The target is a Mu transposase domain-containing protein from Pseudomonas.

Target sequence: MTQTYPKSRTSRFLELDYPALKPLPEQRYSYSQWVYQVRVGSDYHVGFEEHSYSVPYHFANLLVDLRVRDDWLEILHQRRVIGSHKLNRQRGSSTLREHLAPNHSHFQDSQPEALMVWAETIGLETLRFVKDNLNLRKDFATGLKAVIGLKRDVRNGAISPSRLESACGYANSLKVLSSERLRSILRNESDLRPSYQRSAPLVEHANIRGAEYYASQGDEPL

Starting binder, a minibinder: NPKPALSKEEFMEIMNVFYNYGNKNSPQMQEMKRKYPDYMPEMYDFLLDLYGGDEEYLRRRLQ

Folding the sequences together gives this model.
Amino acid sequence: MTQTYPKSRTSRFLELDYPALKPLPEQRYSYSQWVYQVRVGSDYHVGFEEHSYSVPYHFANLLVDLRVRDDWLEILHQRRVIGSHKLNRQRGSSTLREHLAPNHSHFQDSQPEALMVWAETIGLETLRFVKDNLNLRKDFATGLKAVIGLKRDVRNGAISPSRLESACGYANSLKVLSSERLRSILRNESDLRPSYQRSAPLVEHANIRGAEYYASQGDEPL
Amino acid sequence: NPKPALSKEEFMEIMNVFYNYGNKNSPQMQEMKRKYPDYMPEMYDFLLDLYGGDEEYLRRRLQ
């Protein structure tokens, strides 16, 4: 069995940070604690003193060095700083969003709170549609999946943000929660047609159709 | 009889255990299997879809 610490190859140095970039008064010395040849976990984290710190995901399973100074932990690969964290002395983990693998960041971004933050960046009607899908659907998993799908399609360029906001406004006015109905609105541009189609009937249309706002959501229990 | 849909709280409890303790033999995963025995395939399928069908990544995550 190897030694108990991931830091079992730890060597403490006092490193003089002579102030080449800042003359006087920056000639004061800064002392550093070093841990050499720490393996980055397959989860993109390194451990130091019972806390885990993220590393950019590209460095998984590679060896890095840690430098601790001034309440900061720096992570180095081939003498370059590849990540920095404020030192945390509590048990747990610190994870920077920019370090996550794309698939791992999808999990973090798929939390309900994160999806609502995203939706607000699109607009208030999108936020309302997303909140209603996350809070009013009988089947939470179906609502969550629908919202994740919309975010994915905006990120991939399949849905423009402005079209989503407009379509969500139309869906909200009809009390539609169904992502299939929203996508039909997007495809058919139903949200854009009130000014083209005529004279009547959007307000009257909504009144006549007030009973159908949940008609589409019960069809797909899968 | 169809099983009832998970509440938001129940769904997120299972998801967070998968995220933090993805090894299917971990004590935390065994507790989720005991508490929610009929929902594990649906949770795996949900996670697989979340990861774009990347079974290799999900396998590494879950051991």
């Amino acid at each position: 069995m190897t030694q108990t610490y991931p830091k079992s190859r730890t060597s403490r140095f006092l490193e003089l940070d002579y102030p080449a970039l800042k003359p006087l008064p920056e000639q004061r010395y800064s002392y550093s604690q070093w841990v050499y040849q720490v393996r980055v976990g397959s989860d993109y984290h390194v451990g130091f003193e019972e806390h885990s710190y993220s590393v950019p995901y590209h460095f998984a399973n590679l060896l890095v060095d840690l430098r601790v100074r001034d309440d900061w932990l720096e992570i180095l690969h081939q003498r370059r700083v590849i990540g920095s964290h404020k030192l945390n002395r509590q048990r747990g983990s610190s994870t920077l969003r920019e370090h996550l693998a794309p698939n791992h960041s999808h999990f973090q971004d798929s939390q309900p709170e994160a999806l609502m933050v995203w939706a607000e960046t699109i607009g208030l009607e999108t936020l309302r549609f997303v909140k209603d899908n996350l809070n009013l659907r009988k089947d939470f998993a179906t609502g969550l999946k629908a919202v994740i799908g919309l975010k994915r399609d905006v990120r991939n360029g399949a849905i423009s943000p402005s079209r989503l906001e407009s379509a969500c406004g139309y869906a909200n006015s009809l009390k539609v929660l169904s992502s299939e109905r929203l996508r039909s609105i997007l495809r058919n541009e139903s949200d854009l047609r009130p000014s083209y189609q005529r004279s009547a009937p959007l307000v009257e249309h909504a009144n006549i159709r007030g009973a159908e706002y949940y008609a589409s959501q019960g069809d797909e229990p899968l | 009889n169809p099983k009832p849909a998970l509440s938001k709280e129940e769904f997120m409890e299972i998801m967070n255990v998968f995220y933090n303790y993805g090894n299917k033999n971990s004590p935390q995963m065994q507790e989720m299997k005991r508490k929610y025995p009929d929902y594990m395939p649906e949770m795996y399928d949900f996670l697989l879809d979340l990861y774009g069908g990347d079974e290799e990544y999900l396998r590494r995550r879950l051991q």

Every structure and every effect on binding described here comes from computation, not from experiment.

The N23H variant's predicted grip on the target is no tighter or looser than that of the starting design. Position 23 lies in the loop after the binder's first helix, and neither asparagine nor histidine makes a lasting contact from there. The mutation is not kept.

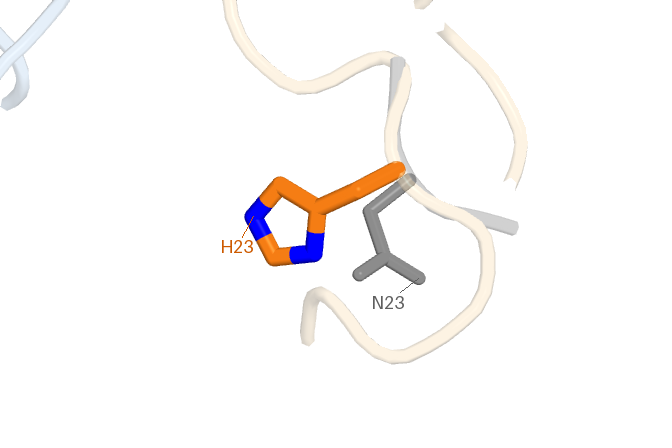
N23H, with the old binder laid onto the new pose and no target residue near enough to draw; in the close-ups, old side chains are gray, new ones orange and target residues blue. Here and below, any dashes link polar atoms that lie close in one sampled model; a bond that most other predictions lack is treated as absent in the text.

Once M15I+N16Y is in the sequence, predicted affinity is far lower. Both positions are on the binder's first helix, where M15 rests against the target's F107 and N16 grazes F107 and Q111. The variant cannot be placed reliably on the target, so there are no new contacts to read. A β-branched isoleucine may sit poorly in the helix, or the tyrosine may be too bulky, but the two cannot be separated. Both are dropped.

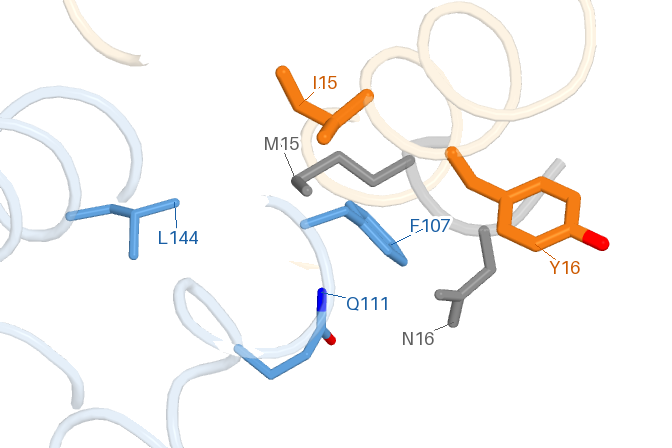
M15I+N16Y, shown with the target's F107, Q111 and L144.

With K8Y+Y57T, modelled engagement of the target is greatly reduced, again with no trustworthy pose. The binder's K8, on the first helix, had lain against the target's P112 and F140, while its Y57, on the fourth helix, only brushed the target's Y44 and H104. Either change could be responsible, and the starting design remains the best so far.

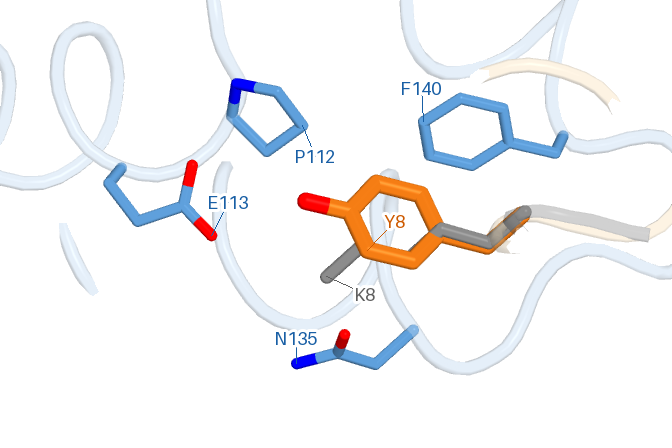
K8Y near the target's P112, E113, N135 and F140, with the variant laid onto the earlier pose.

In the Y19H variant, the predicted association with the target is stronger than in the best design so far. The histidine, on the first helix, packs against the same target residues as the tyrosine did, H104 and F107. Elsewhere, the backbone of the binder's Y51 gains a hydrogen bond to the target's N103, while the binder's D49 loses its packing and salt bridge with the target's K145. My reading is that the smaller ring lets the binder settle a little differently, and that this is worth more than the ion pair. Y19H is carried forward.

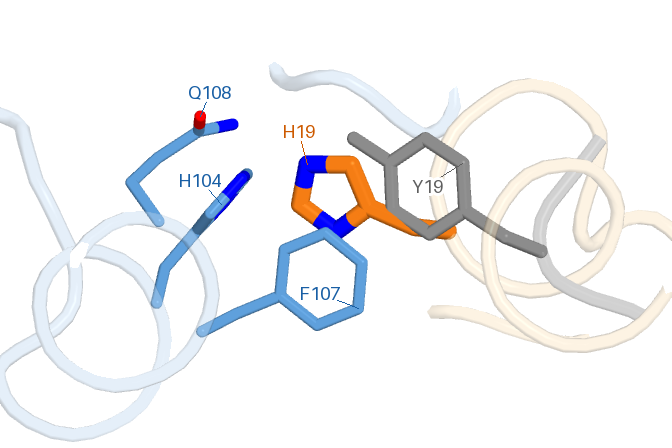
Y19H, shown with the target's H104, F107 and Q108.

Should this binder carry K8Y alone, its affinity is expected to fall sharply. In the best design so far, K8 packs against the target's P112 and F140 and hydrogen bonds to N135; with tyrosine, no dependable pose emerges. A rigid ring probably cannot mimic a lysine, which lays its methylenes along a nonpolar surface and still reaches a polar partner. This mutation may well have been enough to account for the K8Y+Y57T result. Lysine stays.

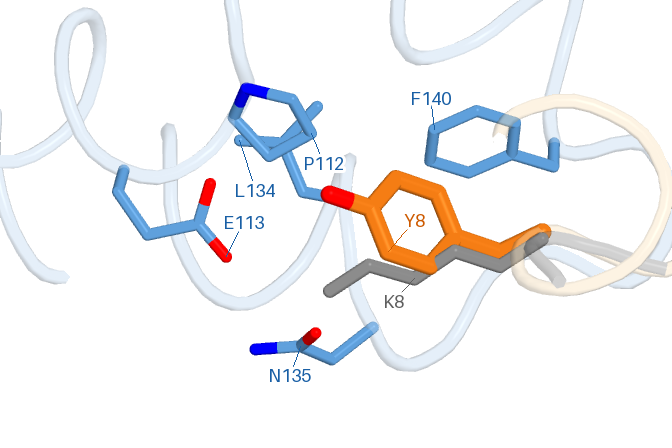
K8Y near the target's P112, E113, L134, N135 and F140, with the variant laid onto the earlier pose.

The binder carrying K8R+R61W roughly matches the best design so far in predicted binding. Arginine preserves the lysine's contacts with the target's P112, F140 and N135 and adds a salt bridge to E113. On the fourth helix, R61 gives up a hydrogen bond to the backbone of the target's S42, and the tryptophan leans on the target's Y44 instead. The Y51 backbone hydrogen bond to N103 also goes, as does packing between the binder's Y57 and the target's own Y57. Arginine looks tolerable at position 8, though gains and losses may be cancelling. Neither mutation is kept.

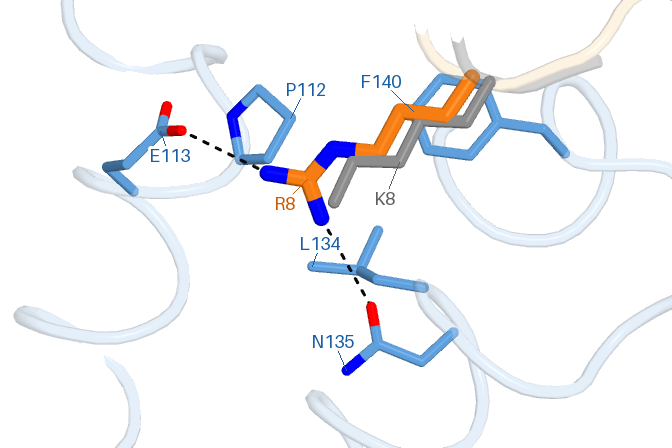
K8R, shown with the target's P112, E113, L134, N135 and F140.

The F46Y variant's computed hold on the target is looser than before. F46, on the binder's third helix, packs against the target's L144 and K145, whereas the tyrosine meets A141 and K145 and no longer L144. The binder's Y51 picks up the target's H104 and F107, and its D54 hydrogen bonds to N103, but the contact between the two Y57 residues is lost. The hydroxyl probably suits this nonpolar patch poorly and displaces the ring. Phenylalanine is retained.

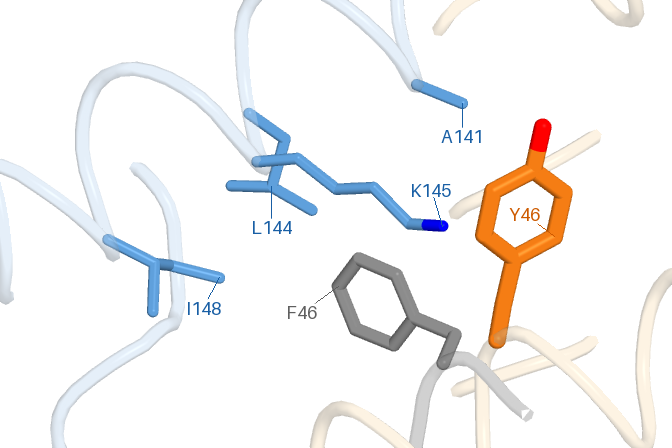
F46Y, shown with the target's A141, L144, K145 and I148.

With N20Y in the sequence, predicted affinity is essentially unchanged. The asparagine, late in the first helix, has no persistent partner, while the tyrosine reaches the target's F107 and hydrogen bonds to Q108. Added contacts at the rim evidently need not pay, perhaps because they stay largely exposed to water. N20Y is left behind.

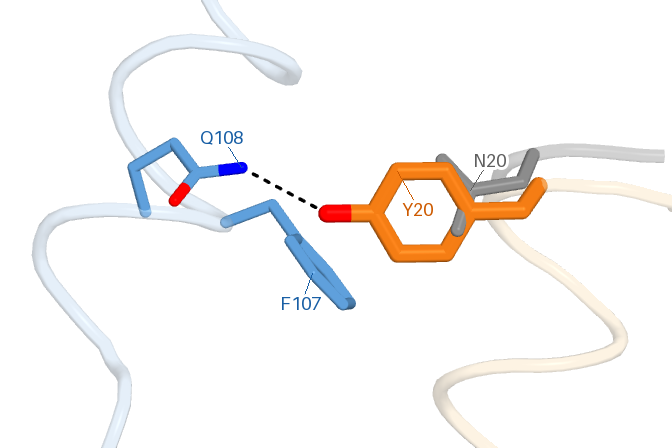
N20Y, shown with the target's F107 and Q108.

For G22P+N25D, modelled engagement improves on the best design so far. Both positions lie in the loop after the first helix, and neither holds a contact with the target before or after. The only interface change is the loss of the hydrogen bond from the binder's Y51 backbone to the target's N103, so the contacts do not explain the gain. Proline in place of glycine may stiffen the loop, and aspartate may help cap the next helix, but neither can be credited alone. Both join Y19H.

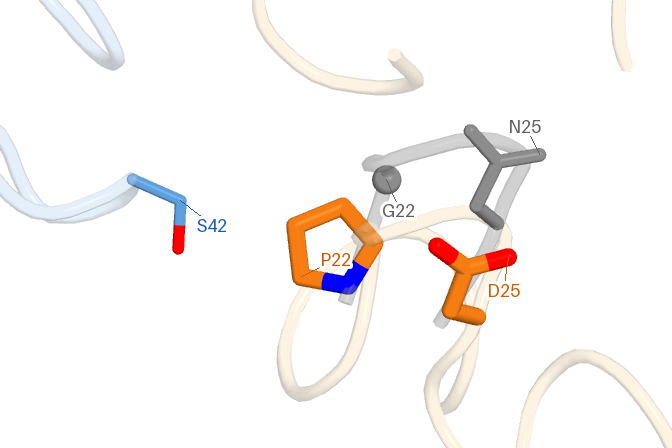
G22P+N25D, shown with the target's S42.

In the K8E variant, the predicted interaction is weaker. Glutamate still touches the target's F140 but loses P112, and new packing of the binder's Y51 on the target's H104 does not compensate. The side chain is shorter and brings a negative charge near the target's E113. Taken with the tyrosine and arginine variants, this suggests that position 8 prefers a long, flexible, positive residue. K8 stays.

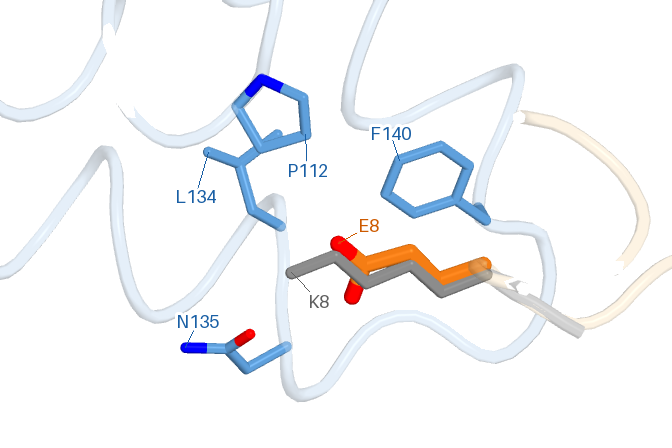
K8E near the target's P112, L134, N135 and F140, with the old binder laid onto the new pose.

If the binder carries Q28T+D45E, its affinity is expected to fall. These positions, on the second and third helices, have no stable contact with the target in either form, so the interface offers no explanation. The cost may lie within the binder's own fold. The pair is discarded.

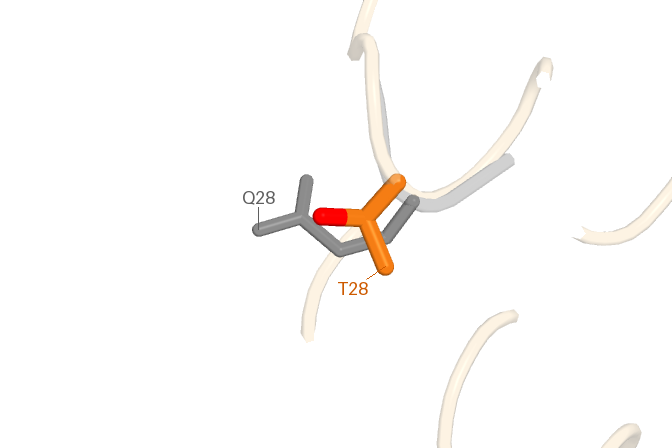
Q28T+D45E, viewed at Q28T with the old binder laid onto the new pose and no target residue near enough to draw.

The binder carrying Y57L underperforms the best design so far in predicted binding. By now the binder's Y57 packs against the target's A101 and N103, and leucine keeps no regular contact at all. The fourth helix seems to need the reach and flat face of the ring, which would also fit the earlier variant containing Y57T. Tyrosine is retained.

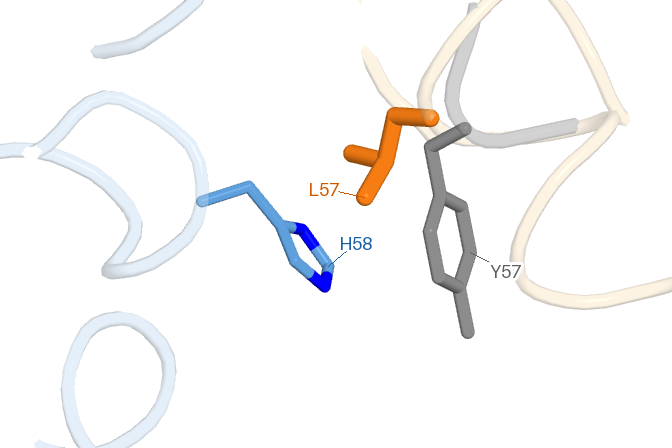
Y57L near the target's H58, with the old binder laid onto the new pose.

The L6V variant's predicted grip is far looser, and its placement on the target becomes uncertain. L6, in the loop leading into the first helix, only skims the target's K138 and F140, too little contact to explain so large a loss. The leucine may instead brace the start of that helix in a way the shorter, branched valine cannot. L6V is not kept.

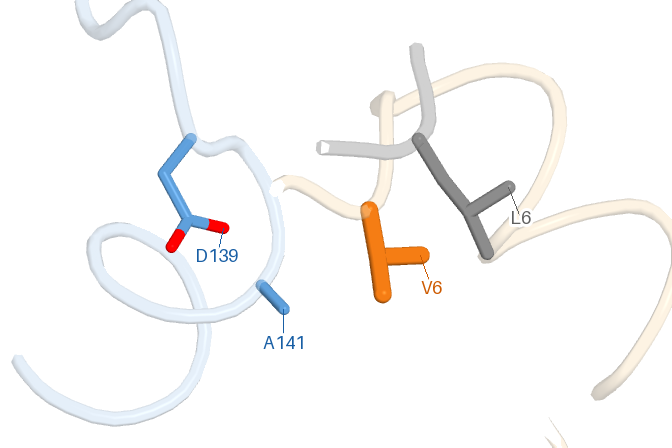
L6V near the target's D139 and A141, with the variant laid onto the earlier pose.

Once M15L is introduced, predicted affinity is higher. Methionine packed against the target's F107, while leucine makes only glancing contact with F107, S110 and L144, so closer packing is not the evident cause. Leucine favors a helix and has less flexibility to lose on binding, which may suit this mostly nonpolar spot. It also lacks the β-branch of the isoleucine in M15I+N16Y, though that comparison is clouded by the second mutation. M15L is carried forward.

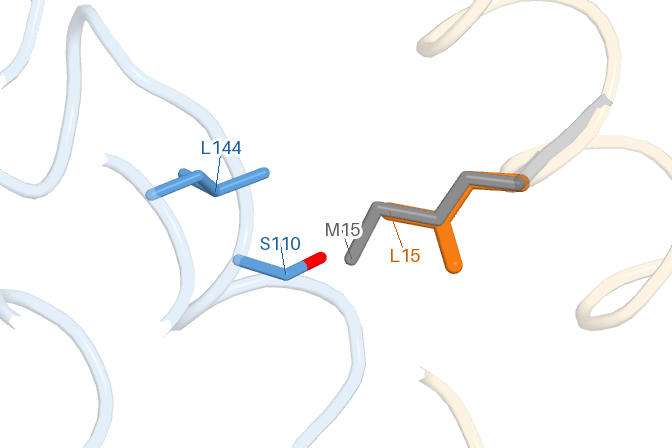
M15L near the target's S110 and L144, with the old binder laid onto the new pose.

In the Y21N variant, the modelled association is far weaker. Neither residue at this loop position keeps a contact with the target, yet the binder shifts its pose, and its Y57 comes to rest on the target's H58. I would infer that Y21 supports the binder's own structure and so helps position the helices that do the binding. The mutation is dropped.

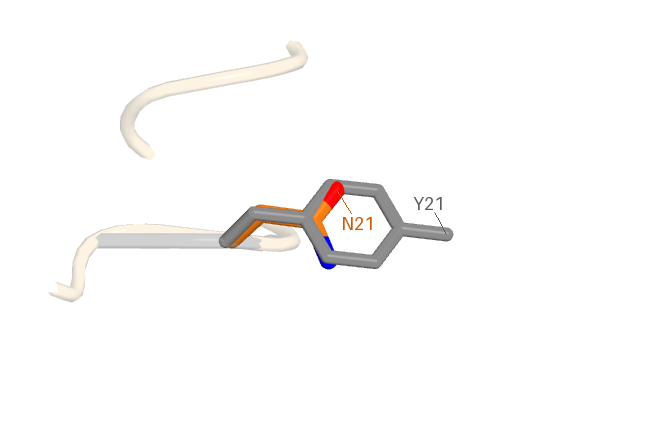
Y21N, with the old binder laid onto the new pose and no target residue near enough to draw.

The best design overall is M15L+Y19H+G22P+N25D, which has a confidently modelled interface and is predicted to bind far better than the starting design.

Final sequence: NPKPALSKEEFMEILNVFHNYPNKDSPQMQEMKRKYPDYMPEMYDFLLDLYGGDEEYLRRRLQ

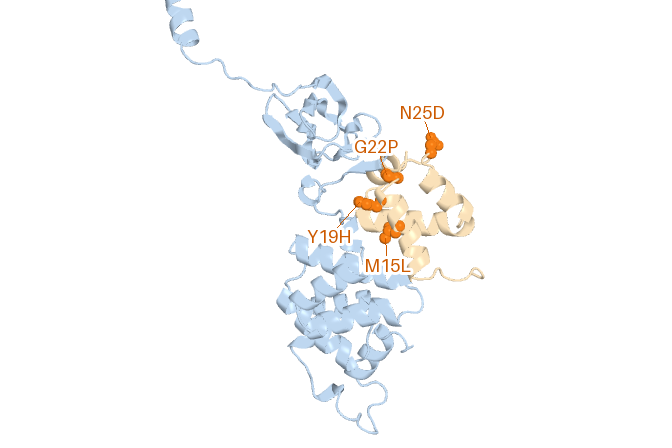
The final complex, with the target pale blue, the binder pale orange and the side chains changed by M15L+Y19H+G22P+N25D as orange spheres.

The predictions favor a binder that covers the target's nonpolar helical surface with well-fitted side chains. On the first helix, F11 covers the target's F140, A141 and L144, while K8 and M12 lie against P112 and F140. The binder's N16 and H19 flank the target's F107, with N16 also hydrogen bonding to Q111. On the third helix, F46, D49 and L50 between them meet the target's L144, K145 and I148, and the backbone there hydrogen bonds to S105, R152 and, at Y51, H104. A more polar edge completes the site: the binder's D54 hydrogen bonds to the target's H104, E56 and R60 to S42, and R61 to S93, while its Y57 packs on D43, Y44 and H104.

Among the residues tried, the predictions favor a long positive side chain at binder position 8, leucine at 15, histidine at 19, phenylalanine at 46 and tyrosine at 57, with P22 and D25 together in the loop. They disfavor tyrosine or glutamate at 8, a hydroxyl on the ring at 46 and leucine at 57. They also argue for leaving L6 and Y21 alone, since both matter greatly despite little or no contact with the target.